The target is the cyclophilin TM1367-like domain-containing protein from Candidatus Nitrosocosmicus sp. SS.

Target sequence: MLLSGSNSSVSRISIELVINGVDILPAQLVRHLSPLTIRKIINSMPISGILHKFGDSFIYFQTDIKMGSEKSIGQFKKGDIAFSPQSSIFCIFLRDSITAQKFNLVGHMISSNLDILSSIKMGDQMTLRKSEIF

Starting minibinder sequence: SERVRRIREILAALDDPDLSALKSFVVGLAMQLVSGNLSPIVREVAKRQLRQNAAALEEELREAGHPEEAERLAEVVEEVLQ

Modelled complex:
């Protein structure tokens, strides 16, 4: 059972990133990357915030989640999803990036097409929610 | 480091909580660059990130009515980027 290729119960949680209540982007949280951080994210969903850009590297929004460093890293690939323990921000990387502060890697975007995330405007909002799968 | 301390002091003029993460990240980039512990490739990435994000904070300082602080930030950042 646990060795099955269709094994969705292992460590992946399907979530949706909703931009302005309209555009829905699928993503996955991957439990073994940061199990305690992911538990707090799941327990806080739905989470909403105003999107900001960090240069051309990632977009982010502020959360109220309090969580310390958990296997934090400073190098990310396009599509990576991370949480900053120092700033309590939820981050989505638009390209391969280095960060001066280390973040807890928590998952990845499902789609390789991130064009809508690159074109966000000031004031755009994101909601992080569980996929509506019963 | 004196340059990192100056950056922190300048950025104190921005008390908008929505900028807290950006301020912290810019200070962190400056700290890493001053420390000299970065590989050449990582150092060039950090320089680009510092330049881009410090410019965003300079604009925020001007919009908040602190144009002299914006100019001082630009000067200190250039010192770090040398």
């Amino acid at each position: 059972m646990l060795l099955s290729g269709s094994n969705s119960s292992v460590s992946r949680i399907s979530i949706e990133l909703v931009i302005n209540g309209v555009d829905i982007l699928p993503a996955q949280l991957v439990r073994h990357l940061s199990p305690l951080t992911i538990r707090k994210i799941i327990n806080s969903m739905p989470i909403s915030g105003i999107l900001h850009k960090f240069g051309d590297s990632f977009i982010y929004f502020q959360t109220d989640i309090k969580m310390g460093s958990e296997k934090s890293i400073g190098q990310f690939k396009k599509g990576d999803i991370a949480f900053s323990p120092q700033s309590s921000i939820f981050c989505i990387f638009l390209r391969d990036s280095i960060t001066a502060q280390k973040f807890n890697l928590v998952g990845h975007m499902i789609s390789s097409n991130l064009d809508i995330l690159s074109s966000i405007k000031m004031g755009d909002q994101m909601t992080l929610r569980k996929s509506e799968i019963f | 480091s004196e340059r990192v301390r100056r950056i922190r002091e300048i950025l104190a003029a921005l008390d908008d909580p929505d900028l807290s993460a950006l301020k912290s990240f810019v200070v962190g980039l400056a700290m890493q660059l001053v420390s000299g512990n970065l590989s050449p490739i990582v150092r060039e990435v950090a320089k680009r990130q510092l330049r881009q994000n410090a410019a965003a904070l300079e604009e925020e300082l001007r919009e908040a009515g602190h144009p002299e602080e914006a100019e001082r930030l630009a000067e200190v950042v250039e010192e770090v980027l040398q």

All structures and binding outcomes here come from computed models, not from measurements.

Trial 1. Should L61F in the binder be considered a gain-of-binding variant?

Result: No, predicted binding is about the same. Position 61 lies on binder helix 3, and neither leucine nor phenylalanine makes lasting contact with the target from there. The starting design remains the parent, the best design so far, on which each trial builds.

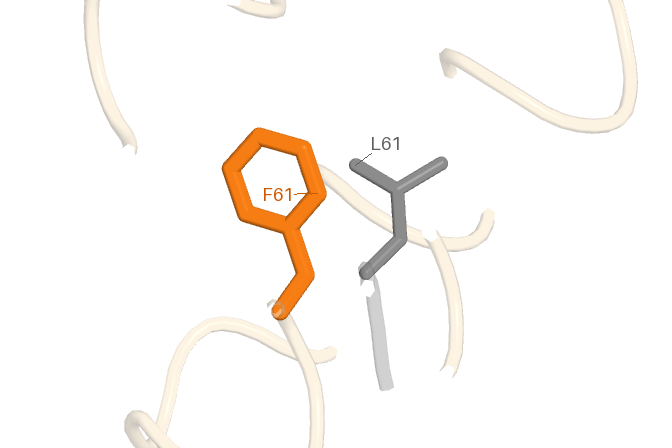
L61F, with the old side chain gray and the new one orange; target residues are blue in close-ups, though none is near enough to appear here. Dashes in these pictures mark polar contacts in a single prediction; the text follows the consensus of the predictions, so the two can differ.

Trial 2. Does F25Y/V45E/N53D do anything to binding at all?

Result: Yes, it is predicted to weaken it greatly. In the parent, Phe25 on helix 2 nestles among the target's Phe54, Phe58, Gln101 and Phe103. On helix 3, binder Val45 meets target Ile98 and binder Asn53 meets target Phe54. The variant cannot be placed reliably on the target, perhaps because two new acidic groups would have to shed water beside nonpolar side chains.

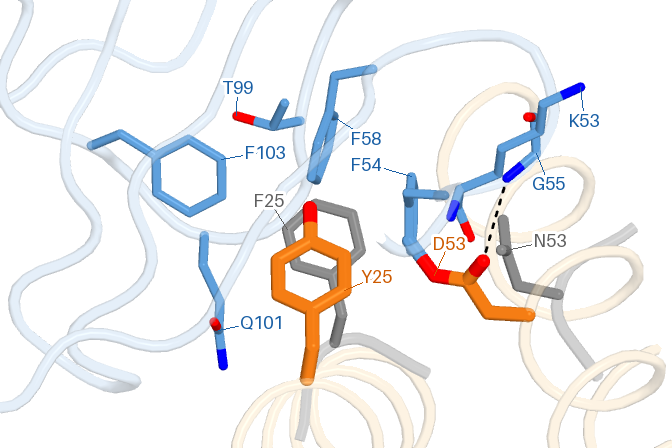
F25Y and N53D, with target residues including Phe54, Gly55, Phe58 and Phe103.

Trial 3. Would you expect Q49H to destabilise the binder–target complex?

Result: No, predicted stability stays about the same. On binder helix 3, histidine keeps the glutamine's contact with target Phe54 and adds a hydrogen bond to target Ser57. That bond may do little more than replace one to water, and the replacement is not kept.

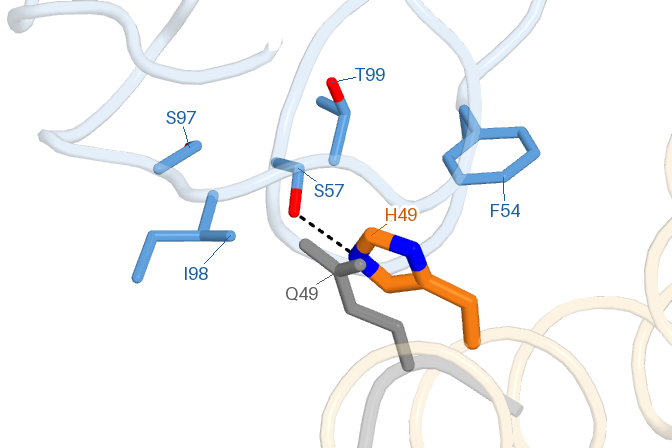
Q49H, with target Phe54, Ser57 and Ile98.

Trial 4. How does binding shift, if at all, with A21M/V42E/Q49L?

Result: Predicted binding shifts far downward. The parent's Ala21, on helix 2, only grazes target Tyr60, Gln62, Ser87 and Ile89, while its Val42, on helix 3, brushes target Ile98. No dependable binding arrangement emerges for the variant. Methionine may crowd the first site, glutamate may suit the second poorly, and leucine removes a polar amide beside target Phe54, but these effects cannot be separated.

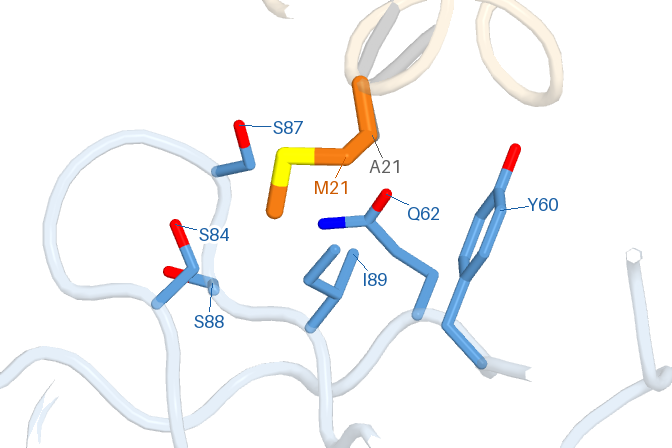
A21M overlaid on the parent's pose, near target Tyr60, Gln62, Ser87 and Ile89.

Trial 5. Should L22P be considered a gain-of-binding variant?

Result: No, it is predicted to lose binding. Binder Leu22, on helix 2, makes only glancing contact with target Tyr60, yet with proline the binder's placement becomes uncertain. So small a contact hardly explains the loss. Proline restricts the backbone and lacks an amide hydrogen, which may disturb how this particular parent sits.

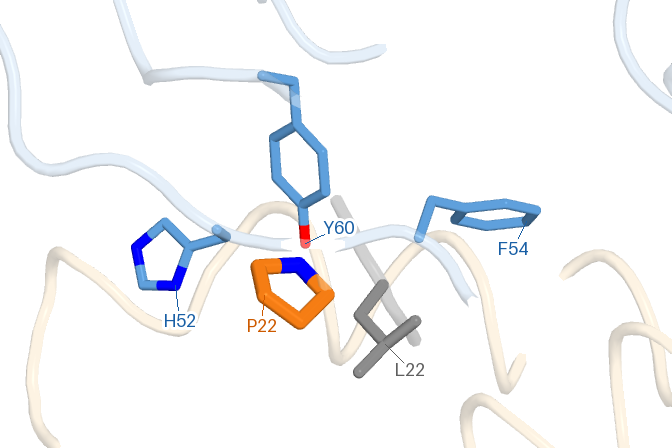
L22P, with target His52, Phe54 and Tyr60.

Trial 6. Does Q49R do anything to binding at all?

Result: Yes, it sharply weakens predicted binding. Binder Gln49 lies against target Phe54, and arginine alone is enough to leave the complex without a well-defined geometry. Since histidine was tolerated, the likely trouble is arginine's extra length or positive charge.

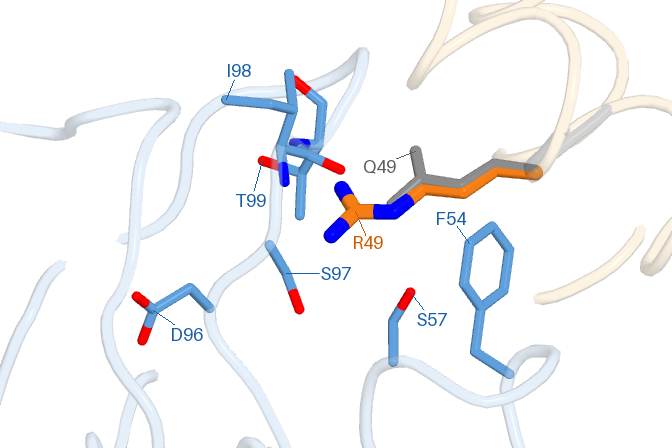
Q49R overlaid on the parent's pose, near target Phe54, Ser57 and Ile98.

Trial 7. Would you expect F25Y/V45F/Q49R to destabilise the complex?

Result: Yes, the complex is predicted to be much less stable. All three binder side chains grow where the parent meets target Phe54 and Ile98, and no reliable fit is found. Q49R was damaging by itself, so this says little about the two aromatic replacements.

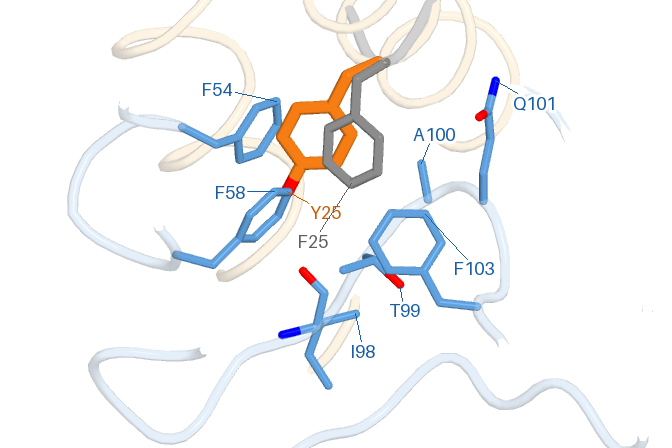
F25Y overlaid on the parent's pose, near target Phe54, Phe58, Gln101 and Phe103.

Trial 8. How does binding shift, if at all, with F25K/Q49R/Q52N?

Result: It shifts steeply downward in the prediction, with no settled placement on the target. Besides carrying Q49R, the binder trades the ring that met three target phenylalanines for a charged lysine, probably a poor match. Its Gln52, on helix 3, only skimmed target Gly55 and Asp56, and the effect of shortening it is unclear.

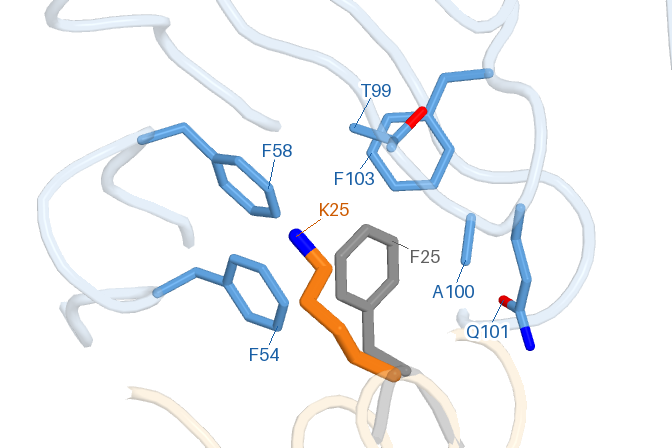
F25K overlaid on the parent's pose, near target Phe54, Phe58 and Phe103.

Trial 9. Should A21R/F25D/Q49S count as a gain-of-binding variant?

Result: No, predicted binding falls a long way, and the new contacts cannot be resolved. Aspartate at binder position 25 would offer a charge to the target's aromatic patch, arginine at 21 needs far more room than alanine, and serine at 49 may not reach target Phe54. Any of these could contribute.

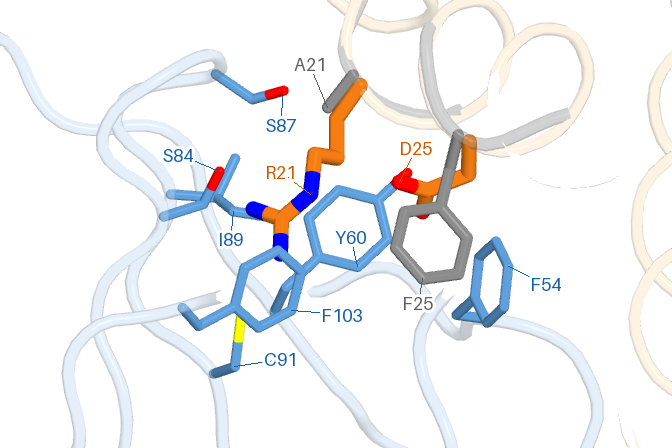
F25D and A21R overlaid on the parent's pose, near target Phe54, Tyr60, Ile89 and Phe103.

Trial 10. Does F25V/G28I/Q32W do anything to binding?

Result: Yes, it is predicted to weaken it severely. These replacements reshape one face of binder helix 2. Position 25 loses its ring, position 28 gains a side chain where glycine had no regular contact, and tryptophan replaces the glutamine resting on target Ala100. The variant has no convincing docked position, possibly because the surfaces no longer match in shape.

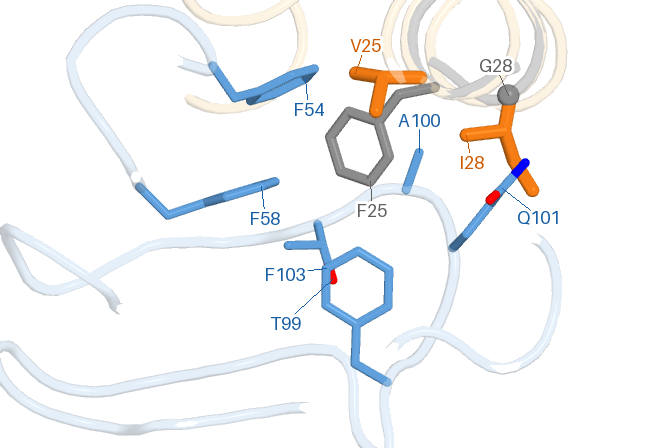
F25V and G28I overlaid on the parent's pose, near target Phe54, Phe58, Ala100 and Gln101.

Trial 11. Would you expect V42L to destabilise the complex?

Result: No, the complex is predicted to be greatly stabilised. Binder Val42 hardly reached target Ile98, whereas leucine, one carbon larger, presses against both Ile98 and Gln75 of the target. Binder Leu29 and Leu38 also gather around that isoleucine and binder Val45 meets target Ser97, although binder Phe25 loses target Gln101. The extra nonpolar reach seems to help this parent settle against the target's loop. This variant becomes the parent.

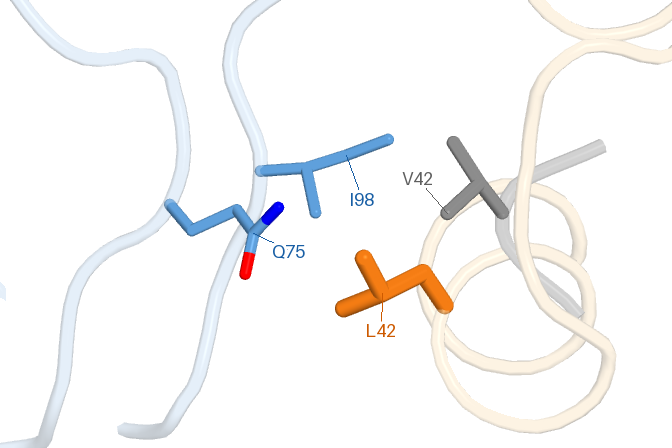
V42L, with target Gln75 and Ile98.

Trial 12. How does binding shift, if at all, with D18N/A21T/V45A?

Result: Predicted binding shifts upward. Binder Ala21 by now leans on target Tyr60. Threonine keeps that contact, adds target Ile89 and hydrogen-bonds to target Gln62, so its methyl and hydroxyl groups seem suited to this mixed surface. Binder Asn18, like the aspartate before it, just brushes target His52, while binder Ala45 gives up valine's contact with target Ser97 and only grazes target Ile98.

Elsewhere, binder Phe25 regains target Gln101, but binder Ser24 loses its hydrogen bond to that residue, and binder Leu22 and Leu29 ease away from target Phe54 and Ile98, respectively. No single replacement can take the credit here, and all three pass into the new parent.

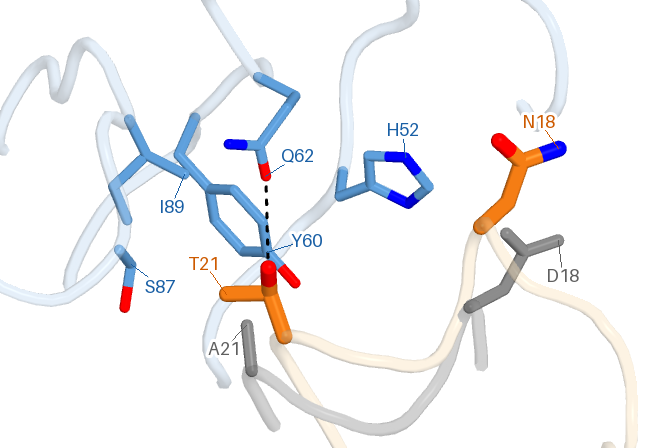
A21T and D18N, with target His52, Tyr60, Gln62 and Ile89.

Trial 13. Should L22M/Q49W/Q52L be considered a gain-of-binding variant?

Result: No, it shows a large predicted loss. Binder Leu22 is only marginally involved, but both glutamines now make hydrogen bonds: Gln49 to the backbone of target Ile98, and Gln52 to the backbone and side chain of target Asp56. Leucine cannot form such bonds and tryptophan has a very different shape, which may be why the variant finds no clear seat.

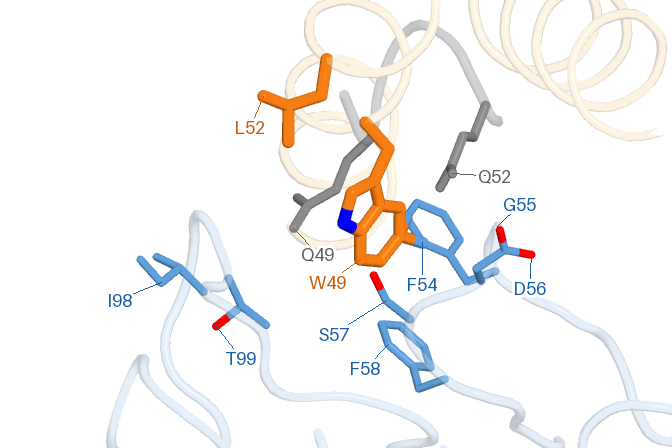
Q49W and Q52L, with target Phe54, Gly55, Asp56 and Ile98.

Trial 14. Does L22P/L42V/H66F do anything to binding at all?

Result: Yes, it is predicted to strengthen it. Binder Leu22 skimmed target Lys53, Phe54 and Tyr60, whereas proline sits against target His52. Binder Leu42, by now only brushing target Ile98 and Thr99, returns to valine and meets target Ala100. Position 66, in a binder loop, has no lasting target contact either way. Binder Ala45 also closes on target Ile98, while binder Thr21 loses its packing with target Ile89, and binder Phe25 with target Phe58 and Gln101.

L22P alone hurt earlier, and L42V undoes an earlier gain, so their effects apparently depend on the surrounding sequence and how the binder sits. The three replacements are carried forward together.

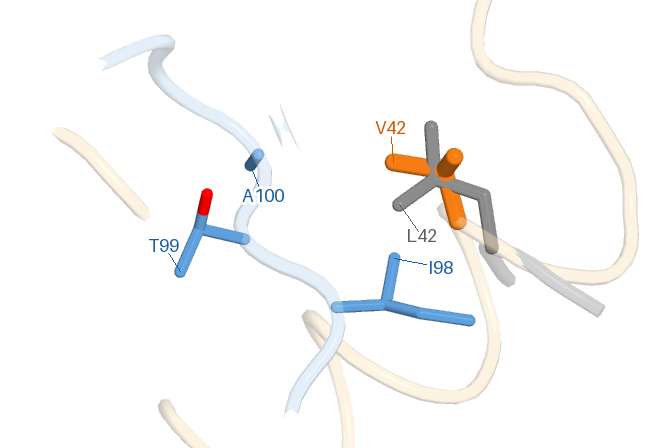
L42V, with target Ile98, Thr99 and Ala100.

Trial 15. Would you expect T21A to destabilise the complex?

Result: Yes, the modelled complex is destabilised. Binder Thr21 rests on target Tyr60 and hydrogen-bonds to target Gln62, while alanine has no hydroxyl and scarcely reaches either. This single reversal isolates threonine's value in the current parent, which keeps it.

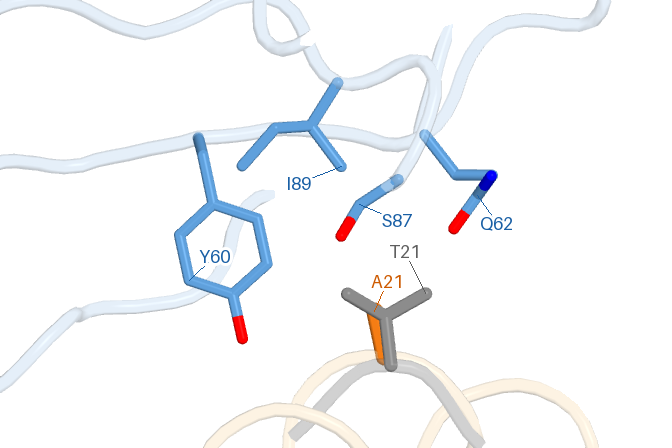
T21A, with target Tyr60, Gln62, Ser87 and Ile89.

Trial 16. How does binding shift, if at all, with T21H/F25E/N53F?

Result: Predicted binding drops steeply, and the bound arrangement becomes uncertain. The binder loses the threonine that bonded to target Gln62, and a charge replaces the ring lying against target Phe54, Tyr60 and Ile89. Nor can phenylalanine reproduce binder Asn53's hydrogen bond to the backbone of target Gly55. Each is a plausible cost.

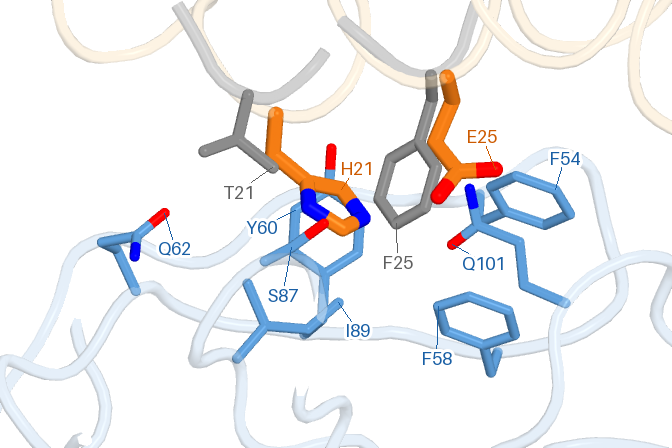
F25E and T21H overlaid on the parent's pose, near target Phe54, Tyr60, Gln62 and Ile89.

Trial 17. Should Q32S/A46S/Q49S count as a gain-of-binding variant?

Result: No, it is predicted to bind far more weakly. In the parent, Gln32 rests on target Ala100, Ala46 grazes it, and Gln49 links target Phe54 with the backbone of target Ile98. None of the serines holds a target contact, and binder Asn53 loses its bond to target Gly55 as well. Serine is polar, but probably too short to stand in for glutamine.

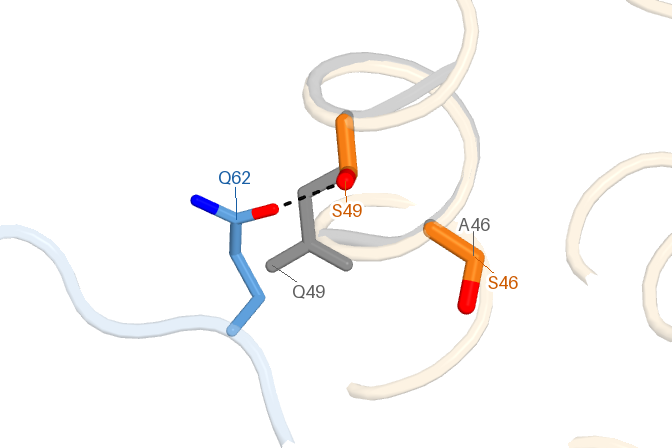
Q49S and A46S, with the parent overlaid on the variant's pose and target Gln62 shown.

Trial 18. Does F25W/I41F/Q52Y do anything to binding?

Result: Yes, it greatly weakens predicted binding. Binder Trp25 keeps phenylalanine's partners, adds target Gln101 and Phe103, and hydrogen-bonds to target Tyr60. On helix 3, however, binder Phe41 loses isoleucine's light touch on target Ile98, and binder Tyr52 lies against target Gly55 and Asp56 without glutamine's hydrogen bonds. Binder Gln49 also switches its bond from the target's Ile98 backbone to Asp56. The disrupted polar network may outweigh the added packing, though tryptophan's own effect is not isolated.

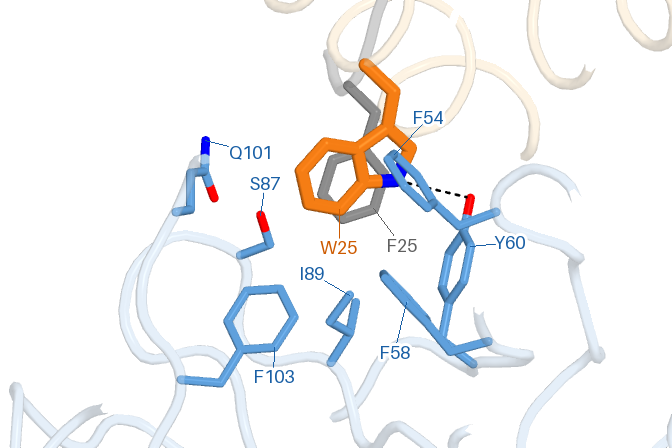
F25W, with target Phe54, Tyr60, Ile89, Gln101 and Phe103.

Trial 19. Would you expect L29W/Q32M/N53S to destabilise the complex?

Result: Yes, strong destabilisation is predicted. The parent's Leu29 and Asn53 both touch target Phe54, and its Gln32 touches target Ala100. The variant cannot be positioned with confidence. Tryptophan may overfill the space by target Phe54 and serine may fall short of the target's Gly55 backbone, while methionine's part is unclear. The parent is retained.

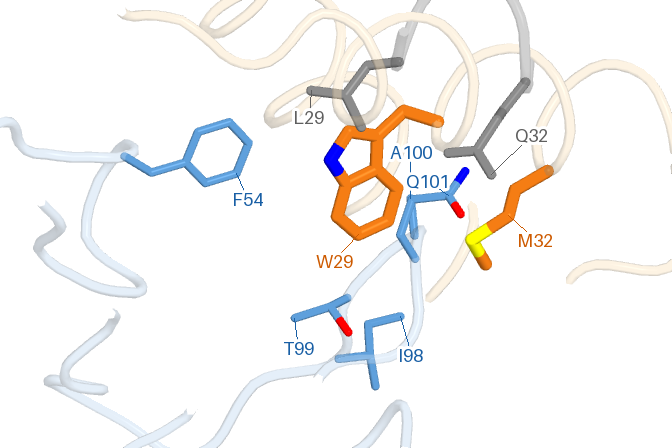
L29W and Q32M, with target Phe54, Ile98 and Ala100.

The best design overall comes from trial 14. It differs from the start by D18N/A21T/L22P/V45A/H66F and is predicted to bind far better, through a confidently modelled interface.

Final sequence: SERVRRIREILAALDDPNLSTPKSFVVGLAMQLVSGNLSPIVREAAKRQLRQNAAALEEELREAGFPEEAERLAEVVEEVLQ

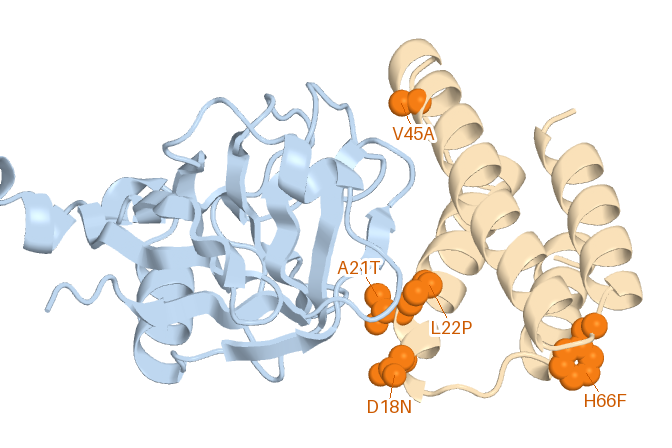
The final complex, with the target pale blue, the binder pale orange and side chains that differ from the start as orange spheres.

For this target, the predictions favor a nonpolar centre edged by well-placed hydrogen bonds. Target Phe54 is the hub, touched by binder Phe25, Leu29, Gln49 and Asn53. On binder helix 2, they favor phenylalanine at 25, which also meets target Tyr60 and Ile89, and a small hydroxyl-bearing threonine at 21 for target Gln62. Binder Pro22 and the backbone of Asn18 engage target His52.

On binder helix 3, they favor neutral amides with enough reach: Gln49, Gln52 and Asn53 bond to the target backbone at Ile98, Asp56 and Gly55, respectively. Binder Arg48, never varied, forms a salt bridge with target Asp56 but also sits near the like charge of target Arg95. Compact nonpolar side chains at binder positions 42 and 45, together with Gln32, cover the target's Ile98 and Ala100, with the preferred size at 42 apparently depending on context.

The predictions argue against arginine at binder position 49 and against trimming Thr21 to alanine. With less certainty, because the replacements came in groups, they also discourage charge at 25, extra bulk at 28, 29 and 32, and exchanging the interface amides for serine or large hydrophobic side chains.